# Reading a nanobody's interface with a DUF1257 protein

The target is a DUF1257 domain-containing protein from the cyanobacterial family Oscillatoriaceae. The site in question is formed by helices and adjoining loops, and mixes hydrophobic and charged side chains.

Target sequence: MSHFSTLRTKITDAEILKTSLRDLGISVKSDADVRGYNGQRVRSDLVAVLEGEYDLGWSRNSDGTYDLIADLWGVAKKHNQTELINAINQKYAVNKTLNEVRRPGLQNANVKLVVQ

Starting nanobody sequence: QVQLQESGGGLVQAGGSLTLSCAVSGLTFSSVAMGWFRQAPGKEREFVAAIKSDGVTTYYTDSVKGRFTISRDNAKNTVFLQMNSLKPEDTAVYYCAAAFFINAEQYDPRKQFVYWGQGTQVTVSS

In silico complex, binder last:
Amino acid sequence: MSHFSTLRTKITDAEILKTSLRDLGISVKSDADVRGYNGQRVRSDLVAVLEGEYDLGWSRNSDGTYDLIADLWGVAKKHNQTELINAINQKYAVNKTLNEVRRPGLQNANVKLVVQ
Amino acid sequence: QVQLQESGGGLVQAGGSLTLSCAVSGLTFSSVAMGWFRQAPGKEREFVAAIKSDGVTTYYTDSVKGRFTISRDNAKNTVFLQMNSLKPEDTAVYYCAAAFFINAEQYDPRKQFVYWGQGTQVTVSS
Repeated sequence: MSHFSTLRTKITDAEILKTSLRDLGISVKSDADVRGYNGQRVRSDLVAVLEGEYDLGWSRNSDGTYDLIADLWGVAKKHNQTELINAINQKYAVNKTLNEVRRPGLQNANVKLVVQ
Repeated sequence: QVQLQESGGGLVQAGGSLTLSCAVSGLTFSSVAMGWFRQAPGKEREFVAAIKSDGVTTYYTDSVKGRFTISRDNAKNTVFLQMNSLKPEDTAVYYCAAAFFINAEQYDPRKQFVYWGQGTQVTVSS
């Protein structure tokens, strides 16, 4: 039995999410299917292609935030999904802060990154 | 919280050997790749070696191939770096690090590693 879950996130910037996934060594597809149990698939705006037979996906809501869509039971066969999702969110937060420093008008500001 | 604790550093003569260990807690060790980096004074931290969670797939920087061996013991949540035929240019602070994935095409391997140890000094005398 396949169980796709949908989890709300605070992610709002797909390009920063893509960069964050690639930084973590994860292959990314846009507008693609998320692999689930028994060949089941769910379309999402962005897919992290994981080792094994299961992926993580993100789809944008009308309010601009992204939901995470995945068969988390399947992902857990090769990964600790909580640790992985936390690492993605942390990388996203760091990259979003760095991107805001690089915007016009802020490029020369000194910014100290907070590492948690 | 995740902790990576290196040990085994010290002073050794050129040609000698040293084994570094890194104990990991607060993380599902069997699901992460582990790596070693080093930083000599005035230089950027550089990749040394990595091992995937399978315990078999390994990567080495060219300057240590044939001399250094990375290994892991998942029962002890520990990664090791066996350093043989040490040279003065191996002198550095060595850092243990953990990553969820290793993509060999990543041009900056430091970006893949999420958790870092505090480092252990290795000094190789002439």

All structures and binding effects described here are computed, and none has been measured. Numbering runs sequentially along each chain rather than following an antibody scheme.

In the starting model, the binder's CDR1 loop lies by target N80 and E83. Its CDR3 loop reaches target R22 through I26, L50 and E51, and several residues between H79 and K91. Each design modifies the parent sequence, meaning the best one so far, and every change is in the binder.

## Design 1

Would Q112A disrupt binding to the target?

Prediction: No, it enhances modelled binding. In CDR3, Q112 rests against target L24 and G25 and makes a backbone-to-backbone hydrogen bond with target D23. Alanine gives up the packing but keeps the bond, which needs no side chain. The pose shifts: the backbone of binder T28 gains a hydrogen bond to target N80, while binder Q106 loses its bond to the backbone of target R22. These contacts do not clearly explain the gain. Q112A is carried forward.

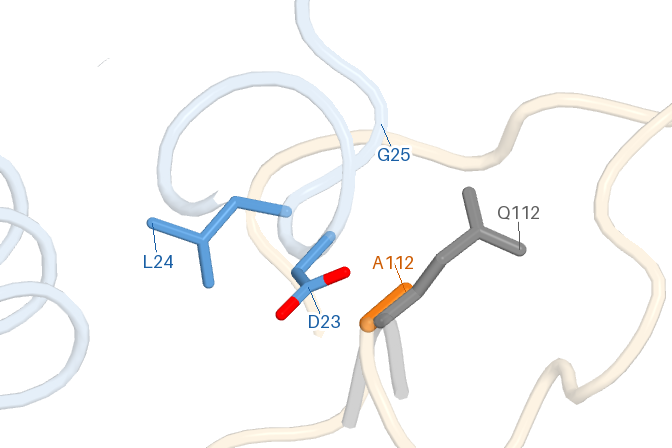
Q112A beside target D23, L24 and G25, with the old side chain gray, the new one orange and target residues blue. Only one of the repeated predictions is pictured each time, with dashes for its possible hydrogen bonds; the text counts only contacts that most of the models share.

## Design 2

Can you tell whether S31Y with Q106T damages the interface?

Prediction: No, the pair likely benefits binding. In CDR1, S31 only grazes target K78 and N80, whereas tyrosine lies against target K77, K78 and H79 and hydrogen-bonds to the K77 backbone. In CDR3, threonine loses the bond that Q106 makes to the backbone of target D23. The tyrosine plausibly supplies the gain, though this design cannot separate the changes. Both enter the parent sequence.

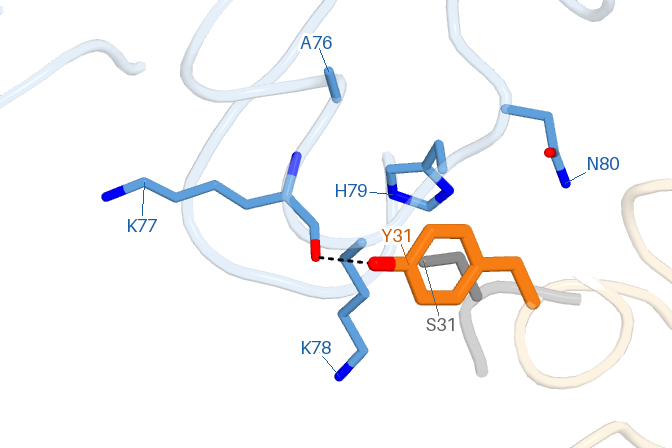
S31Y beside target A76 through N80.

## Design 3

Statement: T106Q with Y107S would impair recognition of the target. True?

Prediction: Not true; recognition is expected to improve. Glutamine at binder position 106 recovers the hydrogen bond to the backbone of target D23. Its CDR3 neighbor Y107 only brushes target K112, and the serine replacing it has no lasting contact. The pose also shifts, so the restored bond, the smaller side chain or both could be responsible. Both changes are kept.

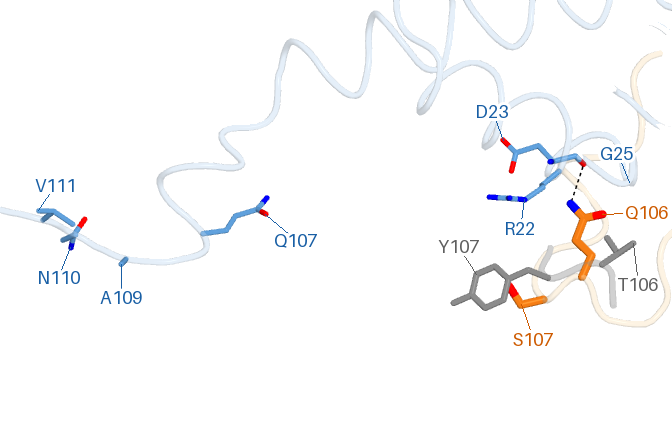
T106Q and Y107S with target R22, D23, G25, Q107 and A109 through V111.

## Design 4

Does the A112Q variant lose affinity for the target?

Prediction: No, predicted affinity is about the same. Glutamine again touches target L24 and G25 and keeps the backbone bond with target D23. Binder Q106 gains a hydrogen bond to the backbone of target R22, and binder K111 a salt bridge with target D23. The added contacts bring no clear benefit, and alanine's earlier advantage seems to depend on context. The parent sequence keeps A112.

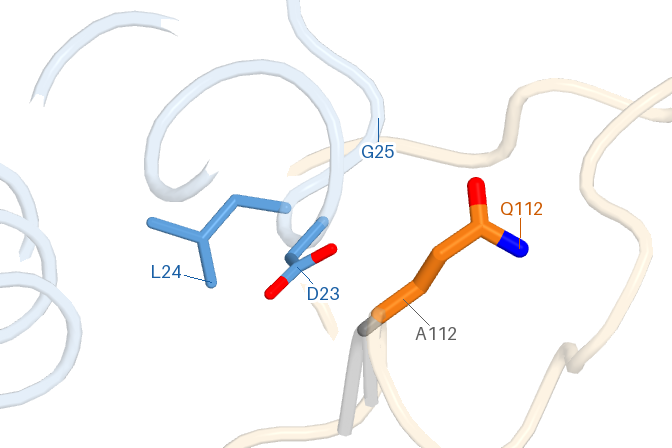
A112Q beside target D23, L24 and G25.

## Design 5

What is the consequence of L27R for target engagement?

Prediction: Probably weaker engagement. In CDR1, L27 sits against target N80 and E83, but arginine finds no stable partner, despite the nearby glutamate. Binder T28 trades its backbone bond to target N80 for a hydrogen bond to target E83, and binder Y31 loses its hold on target K77. Leucine may therefore help position the loop. The parent sequence stands.

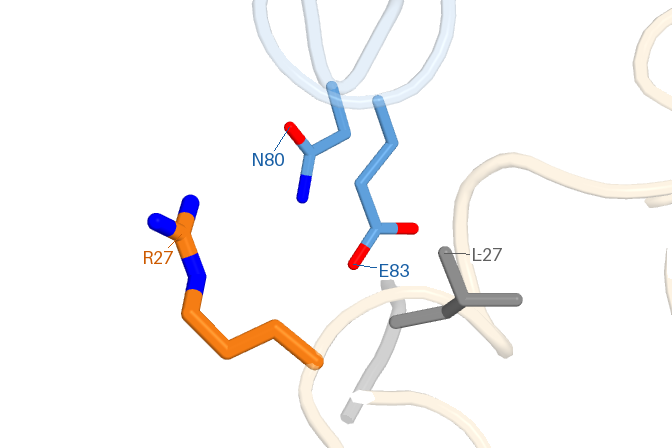
L27R beside target N80 and E83.

## Design 6

Would Y31K with Y115F disrupt binding to the target?

Prediction: Yes, modelled binding is weakened. Lysine still touches target K78 and H79, but leaves target K77 and bonds to the backbone of target A76 instead. Binder position 115, in CDR3, only skims target E83 with either ring. Replacing an aromatic ring with a positive charge beside target lysines is the likelier cause, though it is not isolated. Neither change is kept.

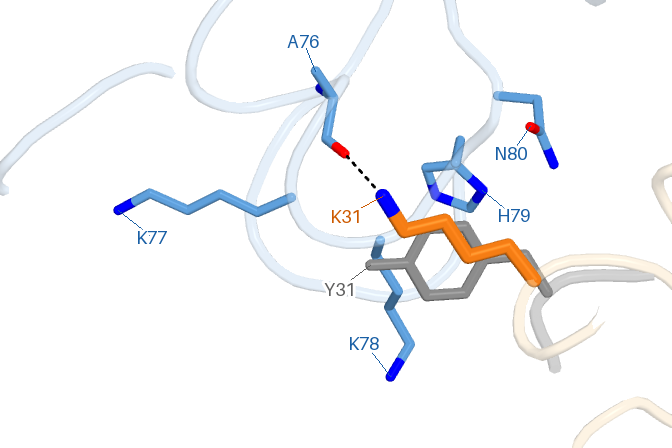
Y31K beside target A76 through N80.

## Design 7

Can you tell whether Y31Q with F100W damages the interface?

Prediction: Yes, binding likely suffers greatly. In the parent sequence, binder Y31 covers target K77 through H79, and F100 in CDR3 nestles against target E83, L84 and A87. The variant cannot be placed reliably, so its contacts are unknown. Tryptophan may be too bulky for that helix surface, and glutamine lacks tyrosine's flat face, but either could be to blame. Both are discarded.

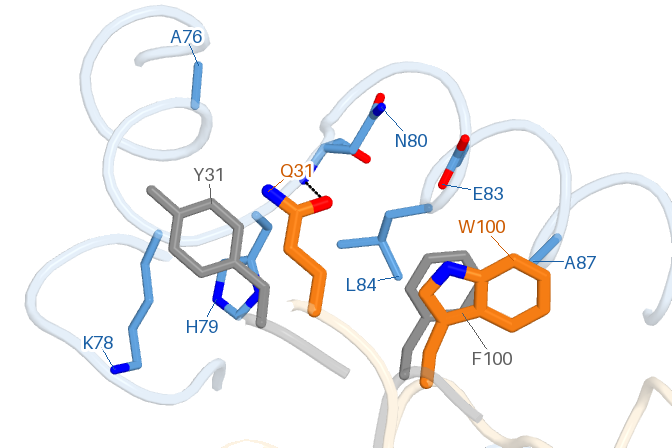
Y31Q and F100W with target A76, K78, H79, N80, E83, L84 and A87.

## Design 8

Statement: Y31T would impair recognition of the target. True?

Prediction: True, recognition is expected to be impaired. Threonine touches target H79 and hydrogen-bonds to target N80, but gives up tyrosine's contacts with target K77 and K78. Binder L27 also slips off target N80. This lone change suggests that a new polar contact cannot replace the ring's reach and surface. Y31 stays.

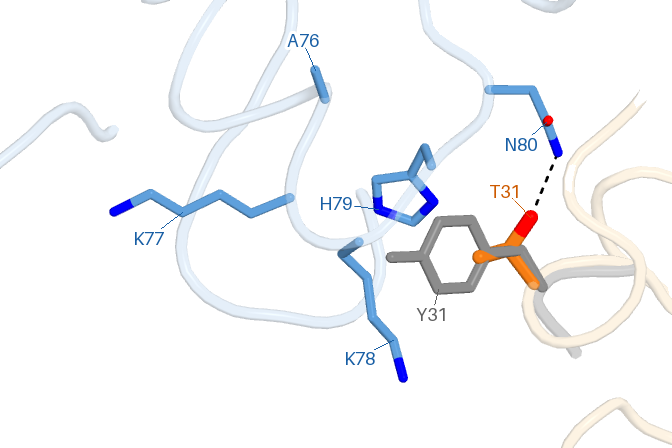
Y31T beside target A76 through N80.

## Design 9

Does the variant with L27Y and A112K lose affinity for the target?

Prediction: Yes, predicted affinity falls sharply. In the parent sequence, binder L27 meets target N80 and E83, and binder A112 bonds through its backbone to target D23. The changes add bulk to CDR1 and a long, charged side chain to CDR3. No trustworthy pose emerges, so contacts cannot show which matters. The parent sequence is unchanged.

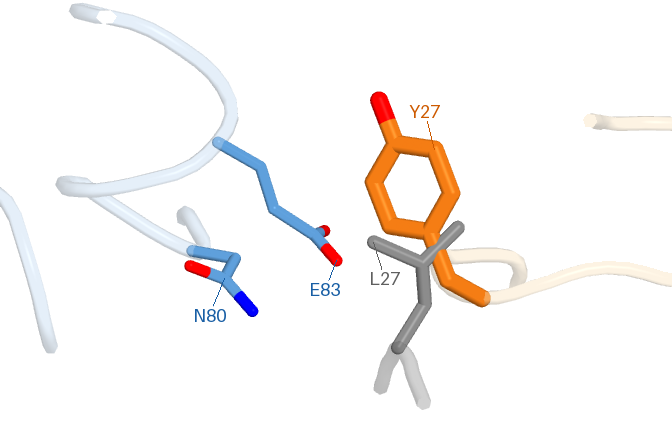
L27Y beside target N80 and E83.

## Design 10

What does Y31S do to target engagement?

Prediction: Probably weaker engagement. Serine hydrogen-bonds to the backbone of target K78, but loses tyrosine's bond to target K77 and its packing along K77, K78 and H79. This return to the starting residue isolates binder position 31 and supports the idea that tyrosine helps in design 2. Y31 is retained.

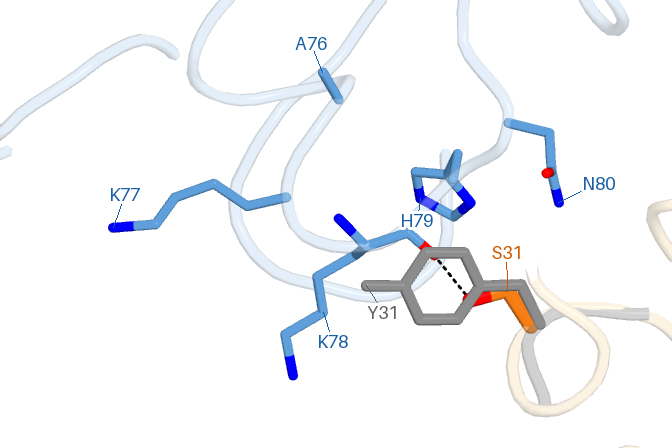
Y31S beside target A76 through N80.

## Design 11

Would F100M with F101S disrupt binding to the target?

Prediction: Yes, modelled binding is severely disrupted. Binder F100 covers target E83, L84 and A87, while its CDR3 neighbor F101 fits among target G25, I26, L50, H79 and L84. The variant has no dependable pose. Removing both rings probably strips away the hydrophobic center of the interface, though each one's share is unknown. Neither change is kept.

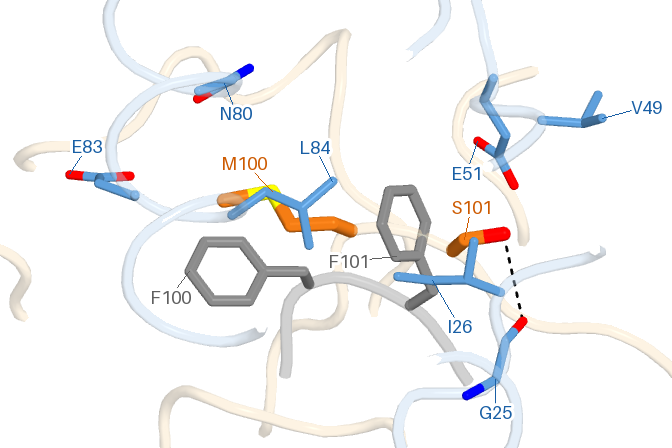
F100M and F101S with target G25, I26, V49, E51, N80, E83 and L84.

## Design 12

Can you tell whether Q106K damages the interface?

Prediction: Yes, binding likely suffers badly. Lysine loses glutamine's hydrogen bond to the backbone of target D23 and lies against target R22, where like charges may repel. CDR1 contacts change too: binder T28 rearranges its hydrogen bonds to target N80 and adds bonds to target E83, binder L27 leaves N80, and binder Y31 loses its bond to target K77. Q106 stays.

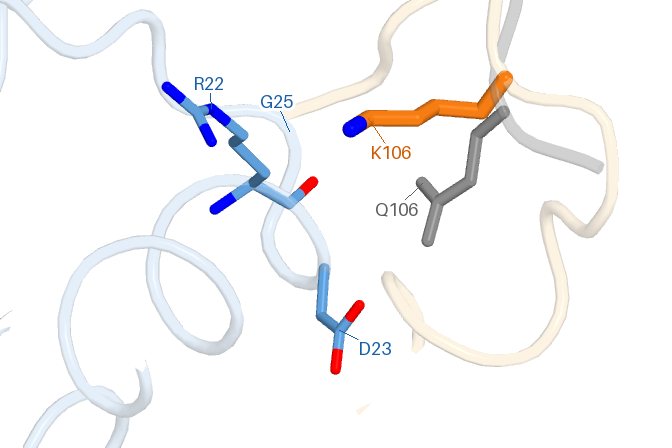
Q106K beside target R22, D23 and G25.

## Design 13

Statement: L27M with F101N would impair recognition of the target. True?

Prediction: True, computed recognition is impaired. Methionine keeps leucine's contact with target N80 but not with target E83. Asparagine touches target G25 and bonds to its backbone, yet abandons the ring's contacts with target I26, L50, H79 and L84. A small polar group seems ill suited to that largely hydrophobic patch, although L27M may contribute. Both changes are dropped.

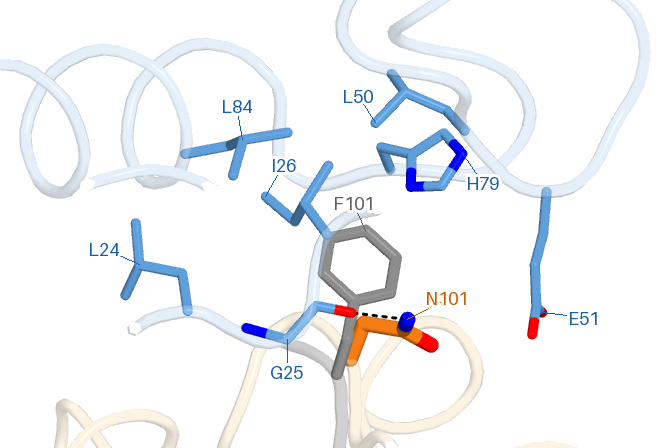
F101N among target L24, G25, I26, L50, E51, H79 and L84.

## Design 14

Does the variant with Y31F and F100Y lose affinity for the target?

Prediction: Yes, much of the predicted affinity is lost. Lacking a hydroxyl, binder F31 stays against target K78 and H79 but loses target K77, hydrogen bond included. Binder Y100 keeps phenylalanine's contacts and adds a hydrogen bond to target E83. Meanwhile, binder L27 leaves target N80 and E83, and binder T28 loses its backbone bond to N80. Either change could be loosening CDR1, and neither is kept.

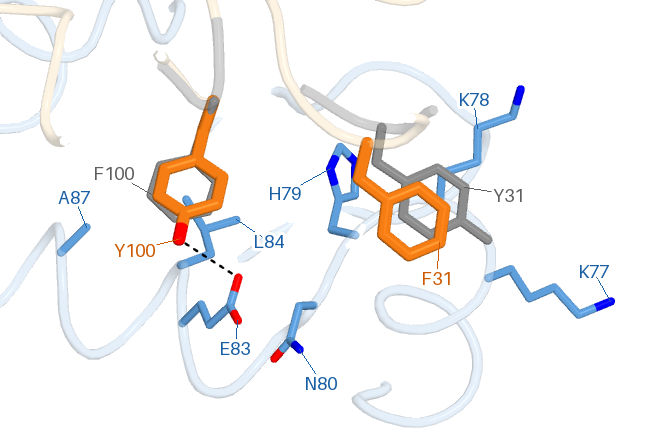
Y31F and F100Y with target K77 through N80, E83, L84 and A87.

## Design 15

What is the consequence of F100W with A112E for target engagement?

Prediction: Probably far weaker engagement. The variant's placement is too uncertain to yield contacts. Tryptophan might crowd target E83, L84 and A87, where phenylalanine fits, and glutamate brings a negative charge near target D23, alanine's backbone partner. Neither explanation is tested alone. The parent sequence stands.

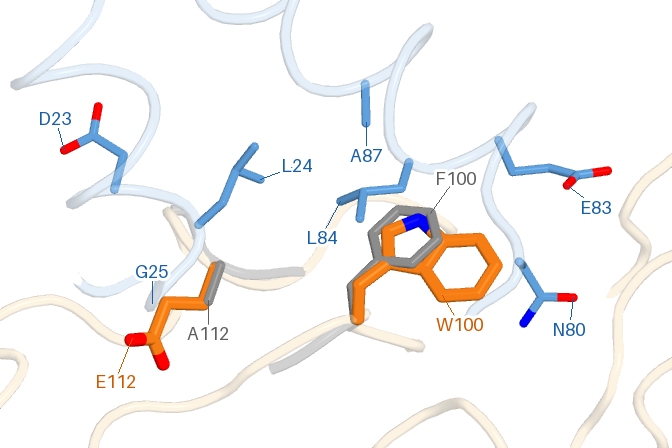
F100W and A112E, laid onto the parent sequence's pose, with target D23 through G25, N80, E83, L84 and A87.

## Design 16

Would A112R with Y115G disrupt binding to the target?

Prediction: Yes, modelled binding is heavily disrupted. Binder A112 bonds to the backbone of target D23 and binder Y115 hardly reaches target E83, but the variant gives no credible pose for comparison. Arginine may fit poorly, or glycine may make the base of CDR3 too flexible. Both changes are set aside.

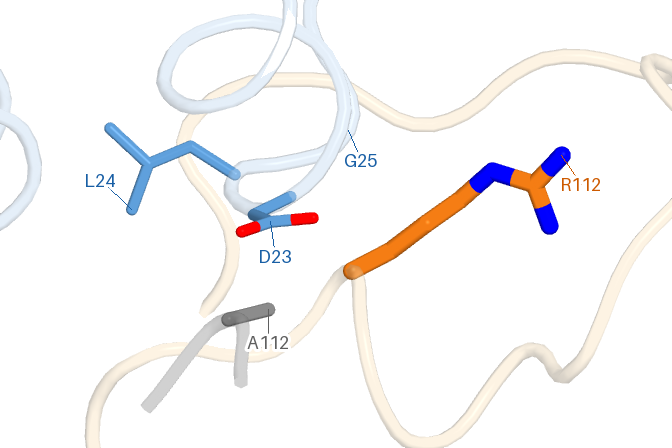
A112R beside target D23, L24 and G25.

## Design 17

Can you tell whether Q106R damages the interface?

Prediction: Yes, binding likely suffers greatly. Arginine loses the hydrogen bond to the backbone of target D23 and only grazes target R22 and G25. Threonine also lacks that bond, yet is tolerated in design 2, so the large losses with lysine and arginine suggest an added cost for a long, positive side chain near target R22. Q106 is retained.

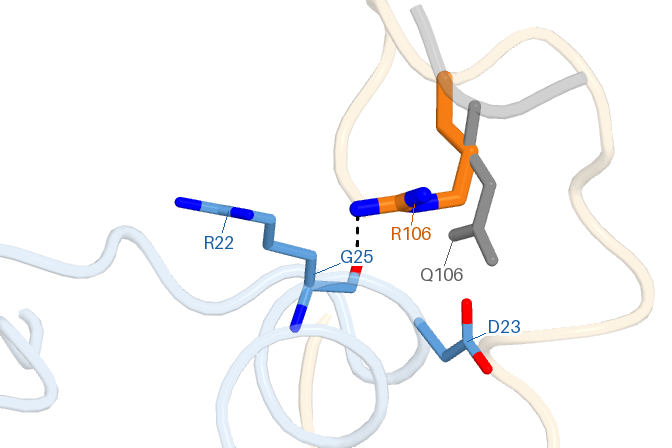
Q106R beside target R22, D23 and G25.

## What this target wants from a binder

The best sequence overall is design 3, which differs from the start by S31Y, Y107S and Q112A. It is predicted to bind far better than the starting nanobody, with moderate confidence in the modelled interface.

Final sequence: QVQLQESGGGLVQAGGSLTLSCAVSGLTFSYVAMGWFRQAPGKEREFVAAIKSDGVTTYYTDSVKGRFTISRDNAKNTVFLQMNSLKPEDTAVYYCAAAFFINAEQSDPRKAFVYWGQGTQVTVSS

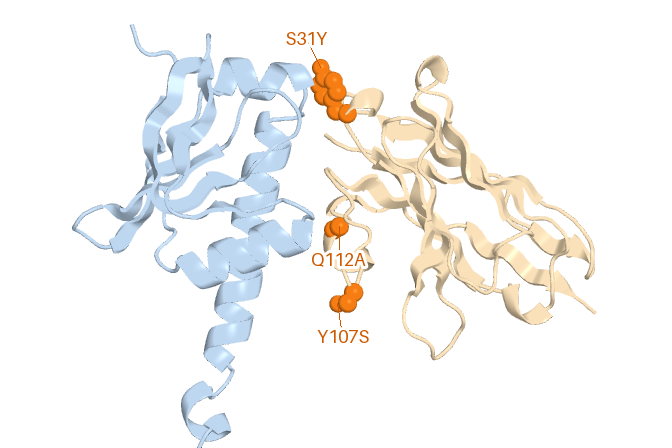
The whole final complex, with the target pale blue, the binder pale orange and side chains that differ from the start as orange spheres.

The predictions favor a hydrophobic center in CDR3, with binder F100 against target E83, L84 and A87, and binder F101 among target G25, I26, L50, H79 and L84. Every replacement of these phenylalanines fares worse, although always alongside another change. In CDR1, they favor tyrosine at position 31, whose ring spans target K77 through H79 and which bonds to the K77 backbone. Binder L27 beside target N80 and E83, and the binder T28 backbone bond to N80, appear to steady that loop.

Near target D23, the predictions favor a neutral glutamine at binder position 106. Binder position 112 bonds through its backbone and accepts alanine or glutamine about equally in the final context. Binder K111 meets target D23 and K91, and binder V114 meets target A87, but neither is varied.

The clearest things to avoid are lysine or arginine at binder position 106, arginine at 27 and small polar residues at 31. Charged residues at 112 and larger rings at 100 are also suspect, though they appear only in paired changes. Across these models, a new hydrogen bond does not make up for lost aromatic packing.